Engineer: The target is a DUF982 domain-containing protein from Mesorhizobium, possibly just one domain of it: MPMRHPADIAIYPNDLEMLQRVFIRHCTANQCSMASTMAHDTASELISLFQAGIEDEAELDLILSRRSQPFRKAG

The starting binder is a nanobody: QLQLVESGGGLVQAGGSMRLSCAASRNDPVIWAGWHRQAPGKQRELVAKIMVYGAYYADSVKGRFTISRDNTKNTVYLQMNSLKVEDTAVYYCAALFFLDGKTYWGQGTQVTVSS

Predicted complex (target, then binder):
Amino acid sequence: MPMRHPADIAIYPNDLEMLQRVFIRHCTANQCSMASTMAHDTASELISLFQAGIEDEAELDLILSRRSQPFRKAG
Amino acid sequence: QLQLVESGGGLVQAGGSMRLSCAASRNDPVIWAGWHRQAPGKQRELVAKIMVYGAYYADSVKGRFTISRDNTKNTVYLQMNSLKVEDTAVYYCAALFFLDGKTYWGQGTQVTVSS
């Protein structure tokens, strides 16, 4: 497994496809357009989480669902 | 139909500064955006790239060039300070778009540094 320089970090095709799936599910559930702040924040967050080592599709789904919840605990 | 449009190039004296702009025709999410350049007689080279987790710079421009992004306008900037004659090149904007996984390129803007 080759060591990657930070400037050369690439998202392999299978990982990008996974990130796209999570992105599409989240944006569909929230009815967000590609031009919206939400779409840009979602894509940025997914890339950041992936680079931080959170590579599991289900975990990424969960993280996004918590951050975009329209309803919060009372108080 | 997605287009990247560079602006800000031109003629500048060595030691001077110049700011390049790159605007996308659609405000879609990107994985990275950046600048490449091609000098006469040389291969095109990456100058700077901005990603969510940071920026990369070619060794030849570190400390002199700064890349930044305005997410509200989907615009990427390259601030070029302490310009050298060796920085003379056509500068191309490029970006990898998240949803289609494709890299798009601008038509380029000429930067000429005179001594």

Where does it sit?

Analyst: Mostly on two helical stretches of the target, carrying L16, Q20, F23, H40, A43 and I47, with loop residues I9 and M34 nearby. All three binder CDRs take part. Numbering runs sequentially along each chain, without an antibody scheme. Every structure and outcome here is computed rather than measured.

Engineer: What do the binder substitutions D28S and F98M do?

Analyst: They are predicted to boost binding, so this variant becomes the incumbent, the design that further substitutions build on. In CDR3, M98 keeps phenylalanine's packing against target F23, A43 and I47 but gives up L16, L19 and Q20. Binder M51 and L96 pick up target I11 and L16, respectively, so a flexible methionine may let the loops settle differently. In CDR1, position 28 stays peripheral and N27 loses a backbone hydrogen bond to target H40. Neither substitution can take sole credit.

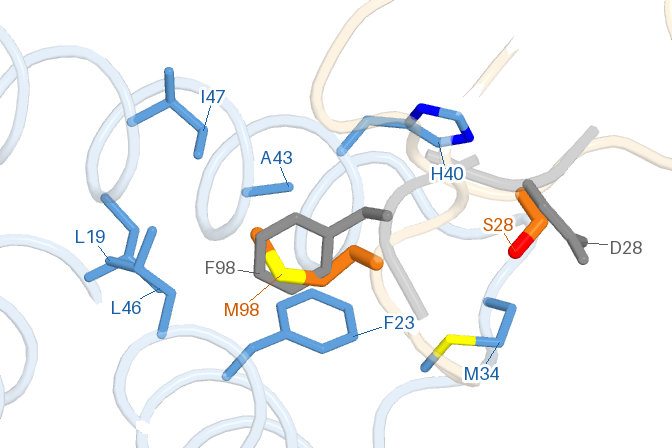
F98M and D28S near target F23, M34, H40 and I47, with old side chains gray, new ones orange and target residues blue. Only one of the repeated predictions is pictured each time, with dashes for its possible hydrogen bonds; the discussion ignores those that don't recur across predictions.

Engineer: What about N27I, P29W and Y53N?

Analyst: The modelled interface deteriorates sharply, with no reliable pose. In the incumbent, N27 hydrogen-bonds to target A35 and H40, P29 nestles among target F23, M34, A39, H40 and A43, and Y53 makes only glancing contact. Tryptophan may overfill proline's niche, while isoleucine removes a polar side chain.

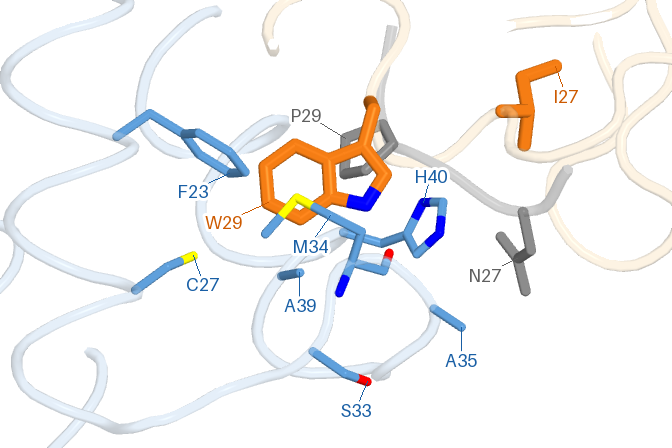
P29W and N27I overlaid on the incumbent's pose, near target F23, M34, A35 and H40.

Engineer: And V52W, L99N and D100E?

Analyst: These are predicted to destabilize the complex severely, leaving its arrangement uncertain. Binder V52 rests against target S44 and I47, and L99 against target I24 and M34, while D100 only grazes target Q20. Crowding at 52 or lost hydrophobic packing at 99 could be responsible.

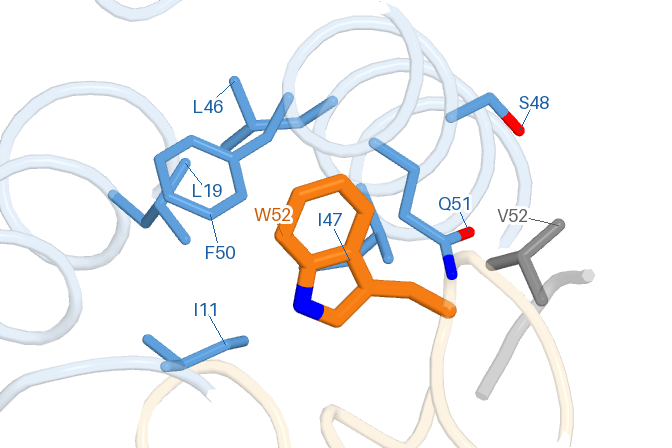
V52W overlaid on the incumbent's pose, near target I47, S48 and Q51.

Engineer: How does K49V with L96F fare?

Analyst: It is predicted to diminish binding greatly, and no dependable pose emerges. Binder K49 only brushes target I9, whereas L96 lies against target L16. A rigid aromatic ring may not fit there, though losing the lysine could also matter.

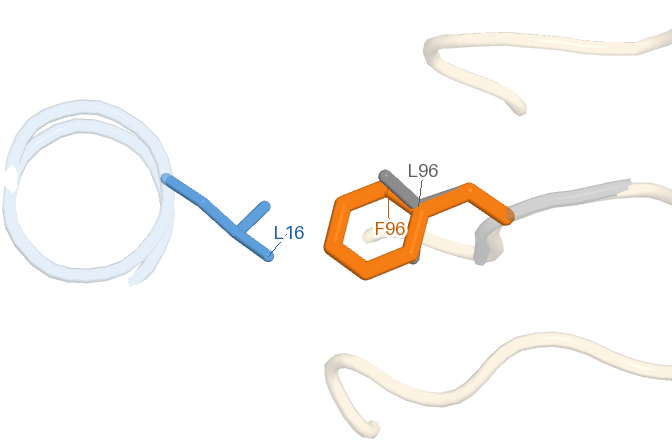
L96F overlaid on the incumbent's pose, beside target L16.

Engineer: What happens with P29L, M98I and D100H?

Analyst: The modelled interface deteriorates badly, and the binder cannot be placed with confidence. Its P29 and M98 both cover target F23 and A43. Their replacements are still hydrophobic, which suggests that shape matters on this patch, although the histidine's part is unknown.

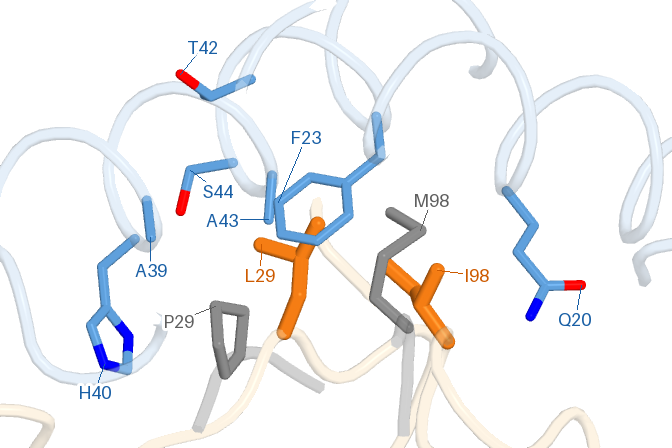
P29L and M98I overlaid on the incumbent's pose, near target F23, H40 and A43.

Engineer: And Y53S with G101L?

Analyst: The pair is predicted to stabilize the complex and is carried forward. Binder G101 scarcely reaches target L16 and Q20, whereas leucine packs against both and against E17. In CDR2, serine replaces a tyrosine that only skims target I9 and Q51. The added helix coverage is the likelier explanation, though it is not isolated.

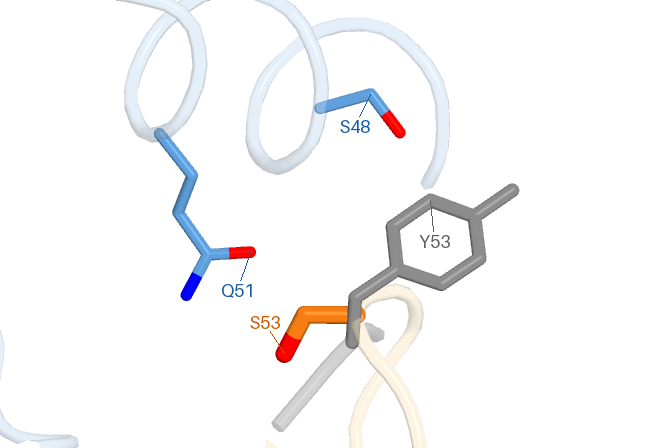
Y53S beside target S48 and Q51.

Engineer: What about S28D, P29N and I31V?

Analyst: They are predicted to diminish binding sharply, with no trustworthy pose. All lie in CDR1, where S28 is peripheral, I31 meets target I47 and P29 fills the niche by target F23. Asparagine may be too polar and flexible to stand in for proline.

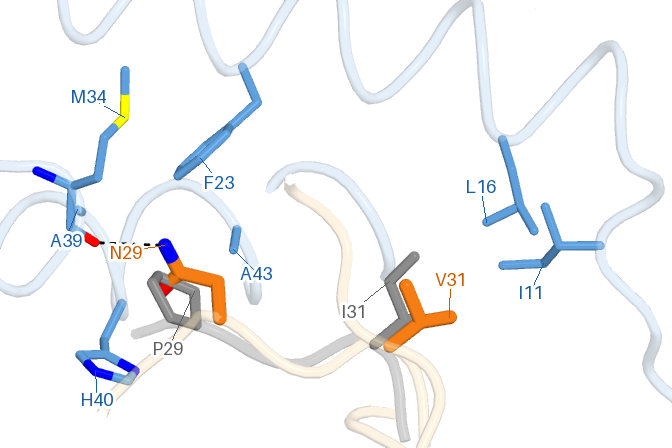
P29N and I31V near target L16, F23, M34 and H40.

Engineer: And P29Y, I31L and D100Y?

Analyst: The modelled interface deteriorates drastically, leaving no clear pose to inspect. Tyrosine at 29 plausibly crowds the target helix around H40 and A43. Reshaping binder I31 beside target I47, or enlarging D100 near target Q20, may contribute.

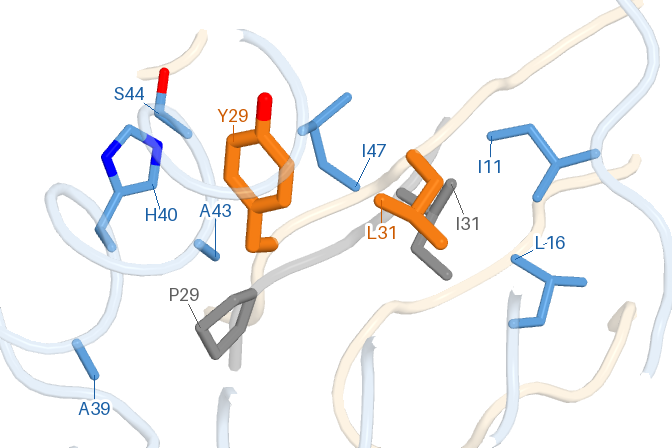
P29Y and I31L near target L16, H40, A43 and I47.

Engineer: What do I31V, G54T and Y56I do?

Analyst: The modelled interface improves, making this the incumbent. The smaller V31 touches target L16 as well as I47, and binder M51 gains I47, hinting at closer seating. T54 brushes target Q51 where glycine has no steady contact, and I56 keeps tyrosine's packing on target I9. The credit cannot be divided, but valine at 31 is evidently acceptable here, alongside P29.

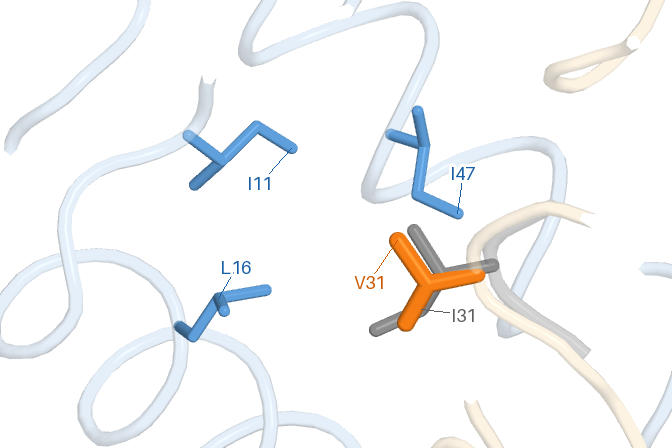
I31V among target I11, L16 and I47.

Engineer: How about S28E and L101G?

Analyst: This variant is predicted to diminish binding and is set aside. Glycine gives up leucine's packing on target L16, E17 and Q20, supporting the value of that side chain, while E28 stays marginal. Binder N27 also loses its backbone bond to target A35, and V31 loses target L16. New contacts from M98 to target Q20 apparently do not compensate.

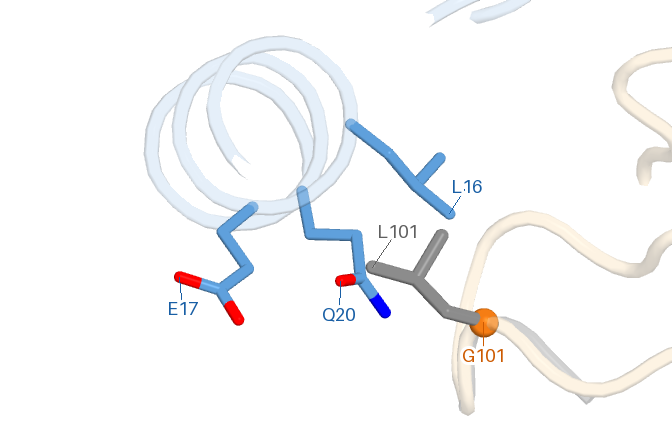
L101G beside target L16, E17 and Q20.

Engineer: And K49Y with L101I?

Analyst: Together they are predicted to destabilize the complex greatly, and no credible pose remains. In the incumbent, K49 now leans on target I9, where tyrosine may be too bulky. Isoleucine branches nearer the backbone than leucine and may fit poorly against target L16, E17 and Q20.

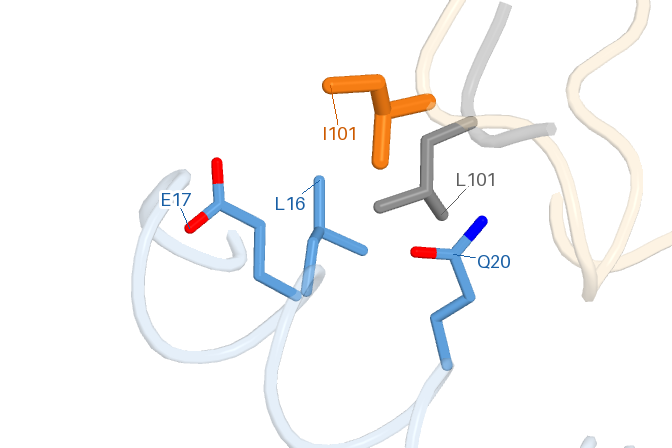
L101I overlaid on the incumbent's pose, beside target L16, E17 and Q20.

Engineer: What comes of S28E, T54G and A55T?

Analyst: The modelled interface deteriorates, so the incumbent stays. E28 gains packing on target M34, position 54 trades a faint contact with target Q51 for one with I9, and 55 still has no steady partner. The backbone bond between binder N27 and target A35 disappears in both S28E variants, so glutamate may shift CDR1.

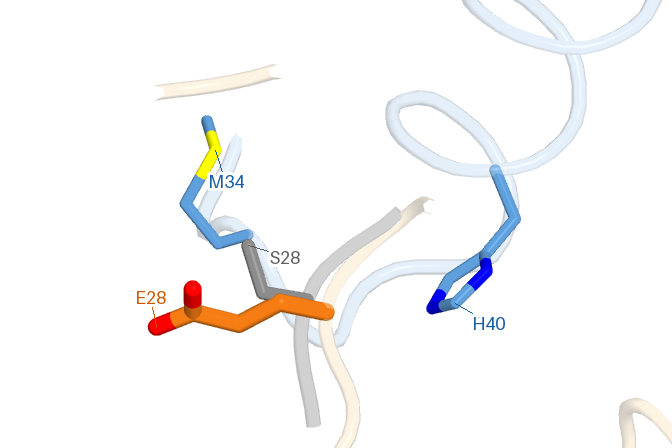
S28E beside target M34 and H40.

Engineer: And V52A with I56L?

Analyst: Predicted binding is essentially unchanged, and the pair is not adopted. A52 keeps target S44 and I47 and adds S48, L56 still meets target I9, and binder M98 gains a backbone hydrogen bond to target Q20. Both CDR2 positions seem to tolerate modest aliphatic changes.

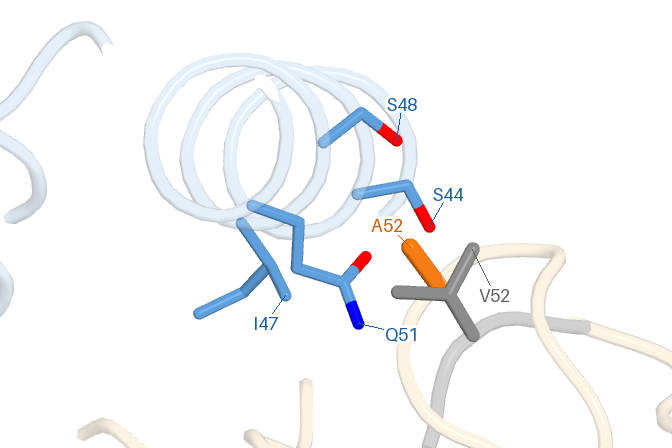
V52A near target S44, I47, S48 and Q51.

Engineer: What about S28T and M51K?

Analyst: They are predicted to diminish binding substantially. Binder M51 packs against target I9, I11, I47 and Q51. Lysine keeps the latter two and hydrogen-bonds to the I9 backbone, but loses packing on I9 and I11, and its charge probably suits this hydrophobic spot poorly. T28 remains peripheral. Binder M98 gains a backbone bond to target Q20, while N27 loses its bond to target A35 and L99 leaves target I24.

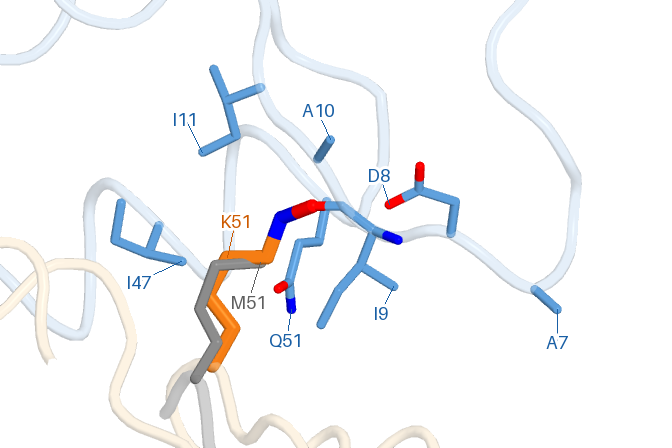
M51K among target I9, I11, I47 and Q51.

Engineer: And S28Y, P29D and A55W?

Analyst: The modelled interface deteriorates severely, with no convincing placement. Aspartate would put a charge in proline's largely nonpolar niche by target F23 and M34. Binder positions 28 and 55 have little or no target contact, so the contacts say little about those aromatic substitutions.

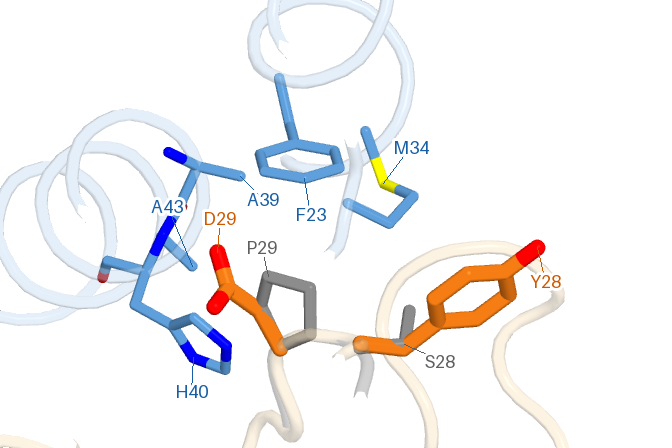
P29D and S28Y overlaid on the incumbent's pose, near target F23, M34 and H40.

Engineer: What do S28K, T54I and L99I do?

Analyst: They are predicted to destabilize the complex heavily, leaving the pose unresolved. Binder L99 lies against target I24 and M34 and makes a backbone hydrogen bond to Q20, and isoleucine's branching may disturb that arrangement. S28 and T54 touch the target only lightly, but their replacements cannot be cleared.

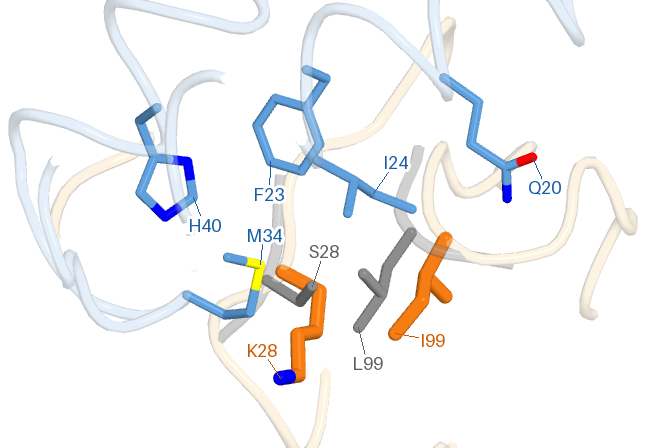
L99I and S28K overlaid on the incumbent's pose, near target Q20, I24, M34 and H40.

Engineer: Which design comes out best overall?

Analyst: The one carrying D28S, I31V, Y53S, G54T, Y56I, F98M and G101L. Together these are predicted to boost binding greatly over the start, with a confidently modelled interface. Its sequence is: QLQLVESGGGLVQAGGSMRLSCAASRNSPVVWAGWHRQAPGKQRELVAKIMVSTAIYADSVKGRFTISRDNTKNTVYLQMNSLKVEDTAVYYCAALFMLDLKTYWGQGTQVTVSS

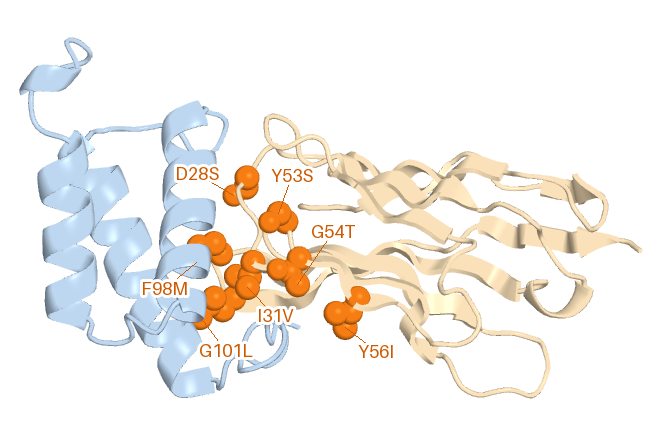
The final complex, with the target pale blue, the binder pale orange and side chains that differ from the start as orange spheres.

Engineer: So what does this target want from a binder?

Analyst: The predictions favor closely fitted, mostly aliphatic side chains. P29 and M98 cover the patch around target F23 and A43, while V31, L96 and L101 gather around target L16, and L99 reaches target I24 and M34. In CDR2, they favor methionine at 51 among the target's isoleucines, a small side chain at 52, and K49 with isoleucine or leucine at 56 against target I9. Hydrogen bonds from N27 to target A35 and H40, and a backbone bond from L99 to target Q20, complete the interface, with serine preferred at 28.

Because the substitutions come in groups, the cautions are inferences. The predictions argue against replacing P29, placing a charge at 51, stripping the side chain from 101, adding aromatic bulk at 49, 52 or 96, and treating isoleucine as a safe swap at 98, 99 or 101.